# Minibinder mutations against LAMTOR4

The target is late endosomal/lysosomal adaptor and MAPK and MTOR activator 4 (LAMTOR4), from Polyphaga.

Target sequence: MDRIPGQIGYLLLNEDGAVISSSGDLENDEKSADIVMGLITLTSQIDPDALPNHEGFKKLSIKYEGHSYIICLSNRKIHIVKKLNSVDGAALSV

Starting binder: PSREERAERFAERLIERAKLPIPRLALDLPSDEIDVELEMEFPDGIVVSSRERILKSKYKKELNN

The two are predicted to dock like this:
């Protein structure tokens, strides 16, 4: 539920990849959900010896030129936030 | 290998394997060249990052499905 600076979209998935909730730019965006689930599946296919403590990641940020996706794994759910990068620059207006 | 080295190796392997999903999330960008940075945080607080430059034209038929 907590919004972050520059957030323009949100997806909540269950551990099977089904969309539980969505809003903004990611509203009902099943294609983005499928892409993110593919990324999470890739993480489970990478060498287990490369995983710290076999637990996988807590948070994965994918930063593009103008926007970012933030993927958090918590309570067997997947939280996906799409945000604009420039908000941090605007917040530091000098 | 240390936990930090394992986490870095994991992030590098992920960004190499994610060369198709990465441009699919950036279809709205006008540039063919995507400069992407992955940052991973693990439950123990280790944070690592990896960067890659990807050309959308290289994956054009997969991106248009």
């Amino acid at each position: 539920m907590d919004r972050i600076p520059g957030q323009i979209g949100y997806l909540l998935l269950n551990e099977d990849g089904a969309v539980i909730s969505s809003s903004g730019d990611l509203e009902n965006d099943e294609k983005s959900a499928d892409i993110v689930m593919g990324l999470i599946t890739l993480t489970s296919q990478i060498d287990p010896d490369a995983l710290p403590n076999h637990e996988g990641f807590k948070k994965l940020s994918i930063k593009y030129e103008g926007h970012s996706y933030i993927i958090c794994l918590s309570n067997r759910k997947i939280h996906i936030v799409k945000k604009l990068n420039s908000v941090d620059g605007a917040a530091l207006s000098v | 290998p240390s936990r930090e080295e394992r986490a870095e190796r994991f992030a590098e392997r992920l960004i190499e394997r994610a060369k198709l999903p990465i441009p699919r999330l950036a279809l709205d960008l006008p540039s063919d060249e995507i400069d992407v940075e992955l940052e991973m945080e693990f439950p123990d607080g280790i944070v690592v990052s990896s960067r890659e430059r990807i050309l959308k034209s290289k994956y054009k038929k997969e991106l248009n499905n």

All structures and binding outcomes here are computed predictions, and none is measured.

## The binder's first helix and its neighbours

The first mutant changes R to I at position 24, in the binder's first helix, where the arginine rests against target I35. With isoleucine in place, predicted binding is about the same as for the starting design, which remains the incumbent. I24 contacts target Y64 and forms a backbone hydrogen bond to it, while binder L25 loses its backbone hydrogen bond to target Y69. The gain and loss may cancel.

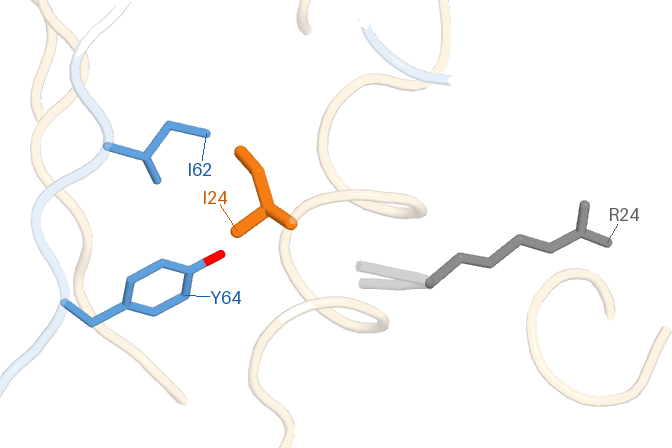
R to I at position 24 near target I62 and Y64, with the old binder laid onto the new pose (old side chain gray, new one orange, target residues blue). Throughout, dashed lines are the polar contacts of just the one model drawn; the description keeps to bonds found in a majority of the models.

The next mutant combines R to F at position 6 with F to D at position 42. R6, on the helix, touches target A50, and F42, on the first strand, lies against target P52, G56 and F57. The pair is likely very detrimental to binding relative to the incumbent. No reliable complex emerges. Putting a charge into a nonpolar contact at position 42 is a plausible cause, but neither mutation is isolated.

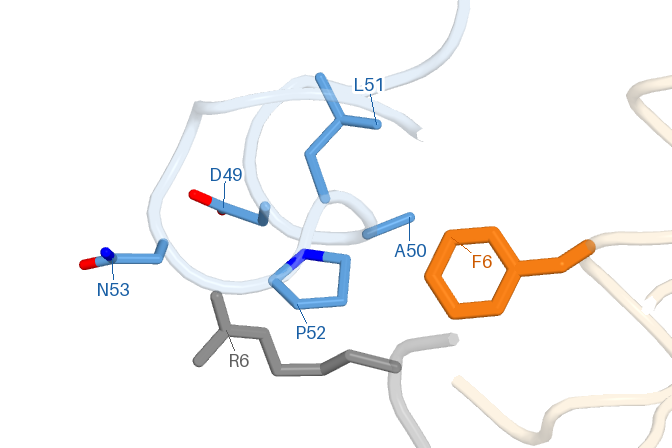
R to F at position 6, laid onto the earlier design's pose, near target D49 through N53.

Back on the helix, P to W at position 21 replaces a proline that touches target L39. If tested, this mutant should come out level with the incumbent, so it is not kept. The tryptophan spreads over I35, G38, L39 and L42 of the target's helix. The cost of accommodating such a bulky ring may offset the wider contact.

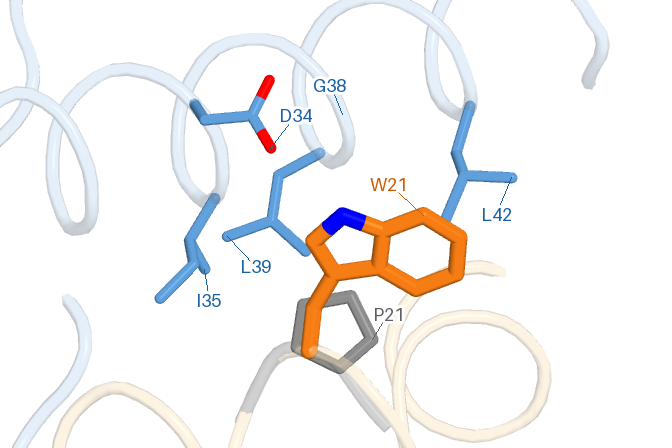
P to W at position 21, with target D34, I35, G38, L39 and L42.

P to L at position 21 replaces the same proline beside target L39. The predicted affinity exceeds that of the incumbent, and this mutant takes its place. L21 reaches target I35, G38 and L39, although binder L38 loses contact with target I62. Leucine probably suits the shallow nonpolar hollow left by G38, which has no side chain, and it generally fits a helix better than proline does.

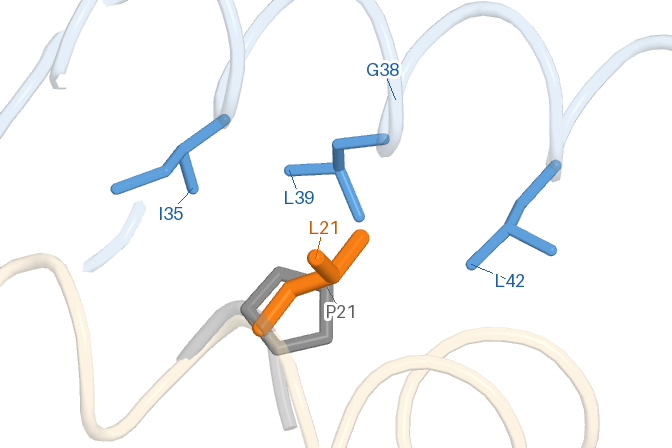
P to L at position 21, with target I35, G38, L39 and L42.

A to M at position 7 lengthens a helix residue that only grazes target A50. The call is that predicted binding is down, so alanine stays. M7 meets target A50 and L51, and contacts shift elsewhere. Binder F10, L38 and E41 gain packing against target D47, I62 and K58, respectively, while binder L21, L38 and M40 lose target I35, L60 and F57. The longer side chain may nudge the binder out of a better seating.

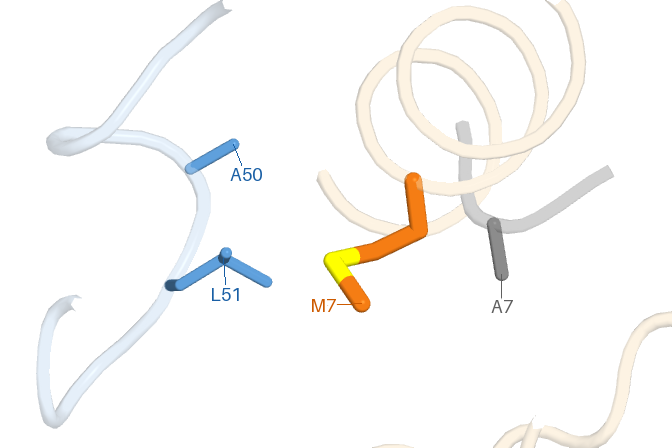
A to M at position 7, with target A50 and L51.

Another mutant pairs R to V at position 17 with E to W at position 41. On the helix, R17 lies across target L42 and I46. On the strand, E41 pairs its backbone with target K58 and K59 and forms a salt bridge to K58. With both mutations in place, modelled binding is weaker than for the incumbent.

V17 keeps only target L42, and binder L21 loses target I35. W41 retains the backbone pairing and leans on target K59 and S61, but cannot form the salt bridge. Either the shorter reach or the missing charge could be responsible.

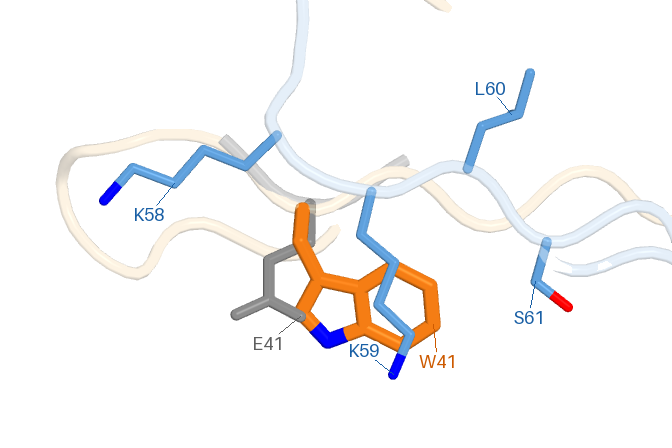
E to W at position 41, with target K58, K59, L60 and S61.

R to Y at position 17 changes only the arginine that spans target L42 and I46. This mutation is likely detrimental to binding relative to the incumbent. Tyrosine touches the same residues, but binder L21 again loses target I35. Arginine's long, flexible chain may cover this spot in a way that neither a rigid ring nor a short valine can.

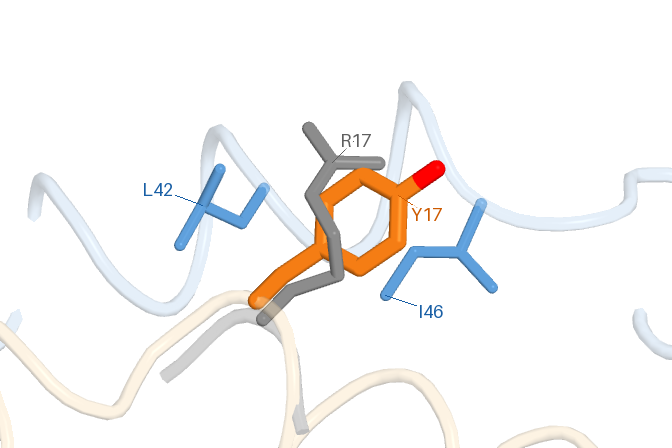
R to Y at position 17, with target L42 and I46.

Next, L to W at position 21 comes with L to D at position 25. L21 covers target I35, G38 and L39. L25, a helical turn further on, sits among target S32, I35, Y64 and Y69, with a backbone hydrogen bond to Y69. If tested, the pair should come out behind the incumbent, and both leucines stay.

W21 reaches a broad patch that includes target V36, I62, I71 and I80, and hydrogen bonds to target S32 and Y69. D25 only brushes target H67 and K82. The helix appears to resettle: binder A18 takes over from I22 in hydrogen bonding to target Y64, while binder L14 and R24 lose target I46 and I35. Losing the nonpolar packing of L25 may outweigh the new contacts, though the two effects cannot be separated.

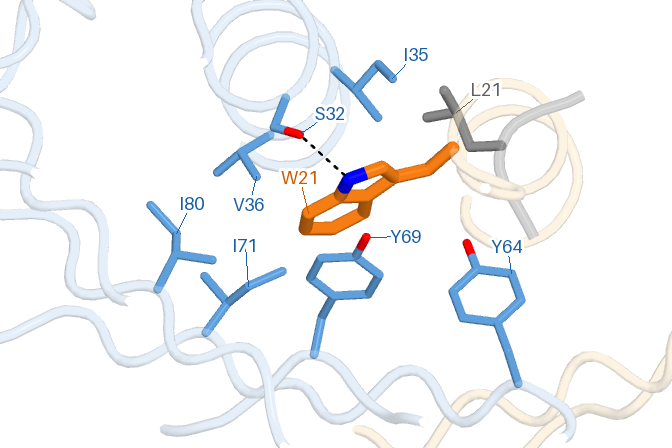
L to W at position 21, with the old binder laid onto the new pose, among target S32, I35, V36, Y64, Y69, I71 and I80.

## The target's loop and the rim of the interface

R to H at position 3 is combined with P to R at position 43. R3, early in the helix, touches target P52, and P43, in the loop after the first strand, rests on target K58. Here the call is that predicted binding is sharply down, and the binder cannot be placed with confidence. A positive charge near K58 or the loss of proline's rigidity could explain this, but H3 may also contribute.

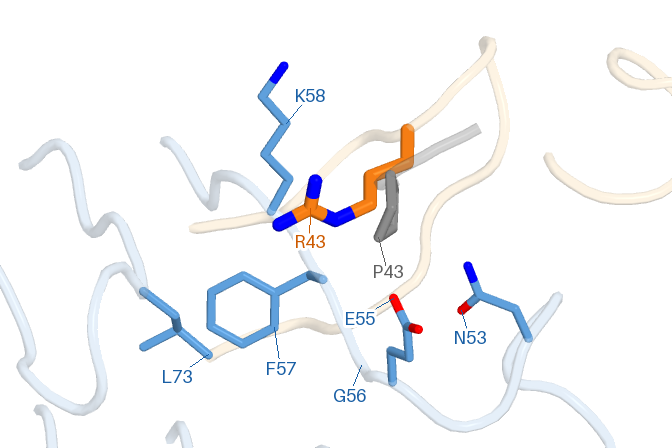
P to R at position 43, laid onto the earlier design's pose, near target N53, E55, G56, F57, K58 and L73.

R to K at position 6 replaces an arginine that, in the incumbent, hydrogen bonds to the backbone of target D49. With lysine in place, computed binding is about the same, and the incumbent stands. K6 makes only glancing contact with target D49 and A50, while binder A7 gains target P52. The arginine's hydrogen bond seems dispensable.

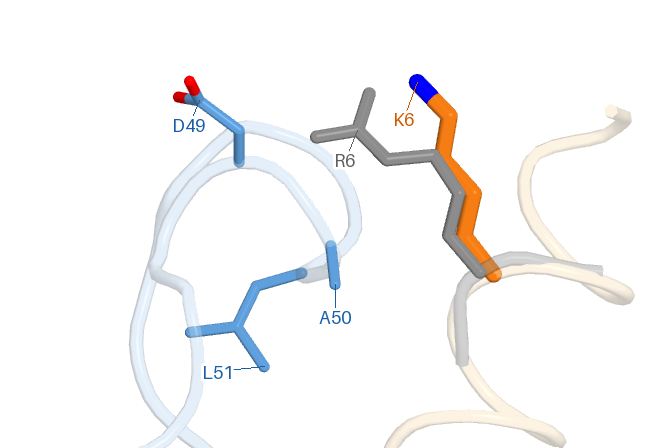
R to K at position 6, with target D49, A50 and L51.

R to M at position 24 removes the charge from a side chain lying on target I35. The mutation is likely neutral for binding and is not carried forward. Methionine keeps the I35 contact. Together with the earlier isoleucine, this suggests that charge matters little here.

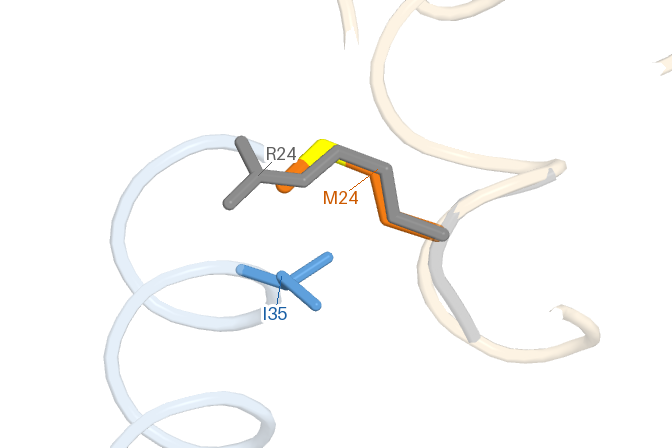
R to M at position 24, with target I35.

R to V at position 3 shortens the residue touching target P52. The expected affinity roughly equals that of the incumbent, which stays. Valine still reaches P52, although binder L21 loses target I35. A small nonpolar contact seems sufficient at position 3. The result also cautions against blaming earlier setbacks on the lost I35 contact alone.

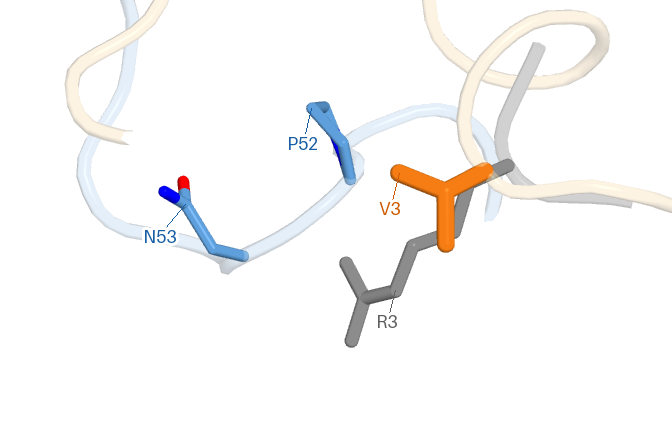
R to V at position 3, with target P52 and N53.

## The paired strands

F to R at position 42 replaces a ring that, in the incumbent, nestles against target L51, G56 and F57. If tested, this mutant should fall behind the incumbent. Arginine retains only L51, while binder P43 picks up target F57. The site probably prefers a nonpolar ring to a charged group, which also fits the earlier mutant carrying aspartate here.

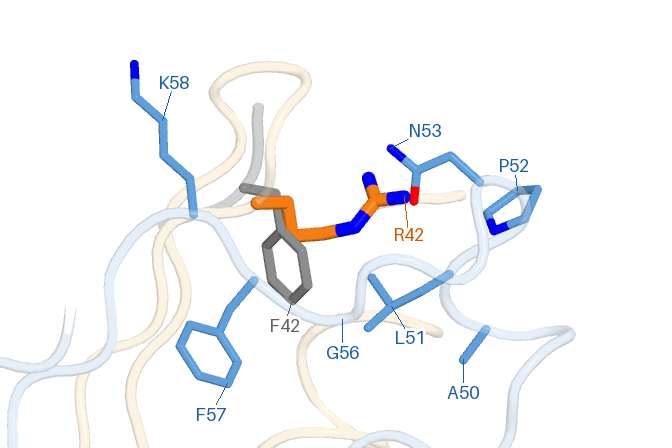
F to R at position 42, with target A50 through N53 and G56 through K58.

E to I at position 37 comes with S to A at position 50. E37 pairs its backbone with target K63, while S50, on the second strand, has no lasting contact with the target. The call for this pair is that predicted binding is up, and it becomes the incumbent, with L21 retained.

I37 keeps the backbone pairing, and binder A50 makes no steady contact either, so the contacts do not explain the gain. Isoleucine's preference for strands may steady the pairing edge, but neither mutation can be credited alone.

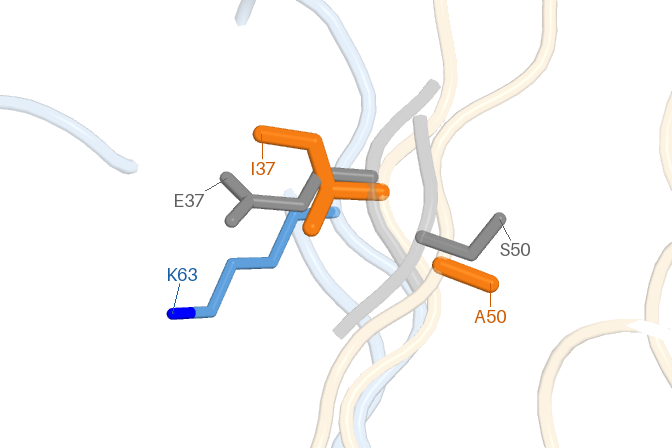
E to I at position 37 and S to A at position 50, with target K63.

D to P at position 35 alters a first-strand residue that skims target K63, Y64 and E65. With proline in place, predicted binding is about the same as for the incumbent, so aspartate stays. P35 settles against target E65 and binder E39 gains target K63, while binder P43 loses target K58. Proline may be tolerated because this position lies outside the stretch that pairs with the target's backbone.

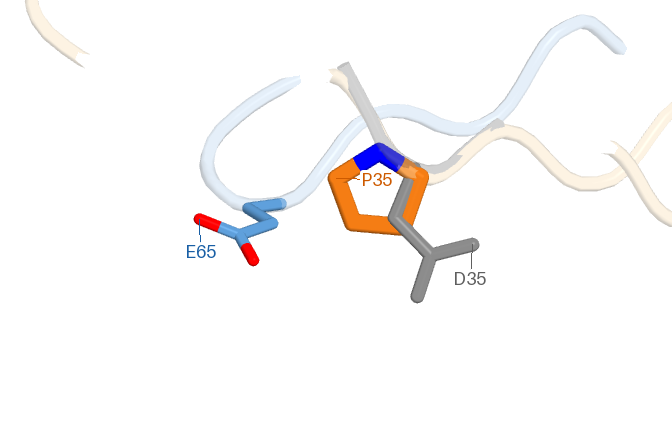
D to P at position 35, with target E65.

## Around the helix end and the strand-connecting loop

P to L at position 23 changes a helix residue with no persistent target contact. This mutation is likely beneficial for binding and joins the incumbent. L23 has no steady contact either, but its surroundings shift. Binder L29 gains target Y64 and binder E39 gains target K63, while binder L25 gives up target Y64 and its backbone hydrogen bonds to target H67 and Y69. The benefit is presumably indirect, perhaps because removing proline lets the helix end adopt a more favorable shape.

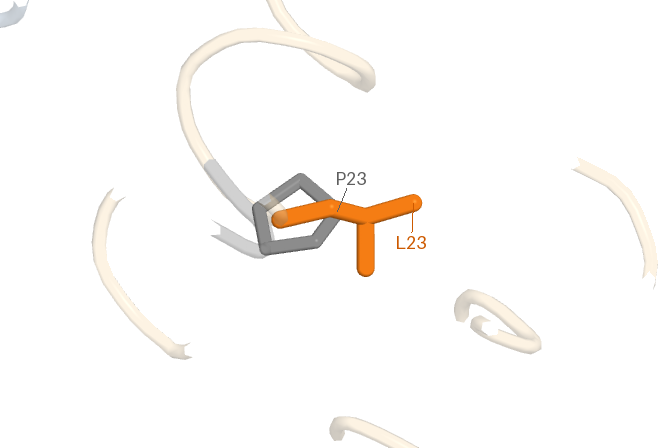
P to L at position 23, with no target residue close enough to draw.

E to A at position 52 trims a second-strand residue that makes no regular contact with the target. The modelled affinity about equals that of the incumbent, and glutamate is kept. Alanine does not engage the target either, which probably explains the indifference.

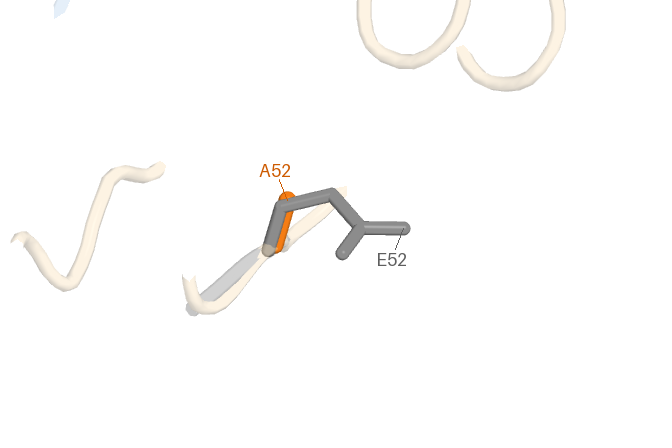
E to A at position 52, with no target residue near enough to show.

P to K at position 43 replaces the loop proline resting on target K58. If tested, this mutant should come out far behind the incumbent. It yields no trustworthy bound arrangement, as with the earlier mutant carrying arginine here, and this time position 43 is the only change. Proline may hold the loop in shape, or a positive side chain may be repelled by target K58 and K59. Both explanations fit both mutants.

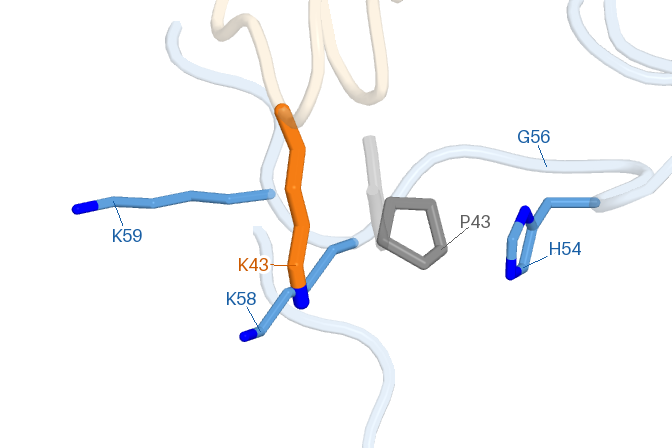
P to K at position 43, laid onto the earlier design's pose, near target H54, G56, K58 and K59.

## The whole interface

The best design overall carries P to L at positions 21 and 23, E to I at position 37 and S to A at position 50. Its predicted binding is far better than that of the starting design, and its interface is modelled with confidence.

Final binder: PSREERAERFAERLIERAKLLILRLALDLPSDEIDVILEMEFPDGIVVSARERILKSKYKKELNN

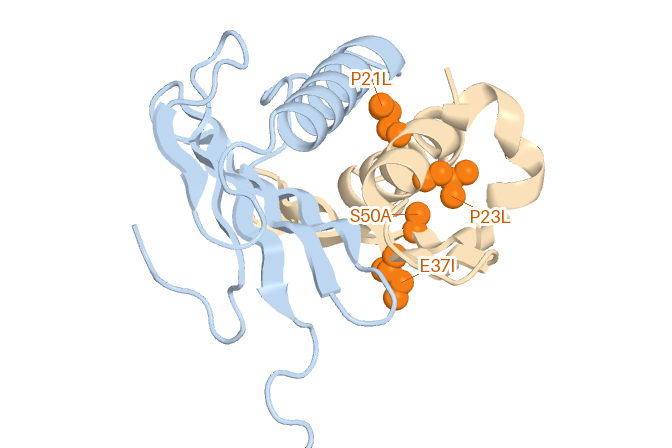
The whole final complex, with the target pale blue, the binder pale orange and the side chains that differ from the start as orange spheres.

The predictions favor a binder that lays a nonpolar helix face along the target's helix and pairs a strand with the target's strand. On the helix, binder F10, L14, L21 and L25 cover the target surface from S32 to I46. Leucine is the best residue tried at position 21, and arginine is favored at position 17. Nearby, the nonpolar binder residues I22, A26, L29, I34 and V36 gather around target Y64.

Along the strand, binder positions 37, 39 and 41 form backbone hydrogen bonds with target K63, S61, K59 and K58. Acidic side chains plausibly suit this lysine-rich edge, and in the final model binder E39 forms a salt bridge with target K63. Binder L38 and M40 supply nonpolar packing on target L60. The predictions also favor keeping phenylalanine at position 42 and proline at 43, and adopting leucine at 23 and the combination of isoleucine at 37 with alanine at 50.

Binder positions 3, 6, 24, 35 and 52 tolerate the single mutations tried, without predicted gain. The changes to avoid are a positive residue in place of P43, a charge at position 42, methionine's bulk at position 7, tyrosine at position 17 and, less certainly, a charge at position 25. Larger side chains that simply touch more of this target do not reliably improve predicted binding.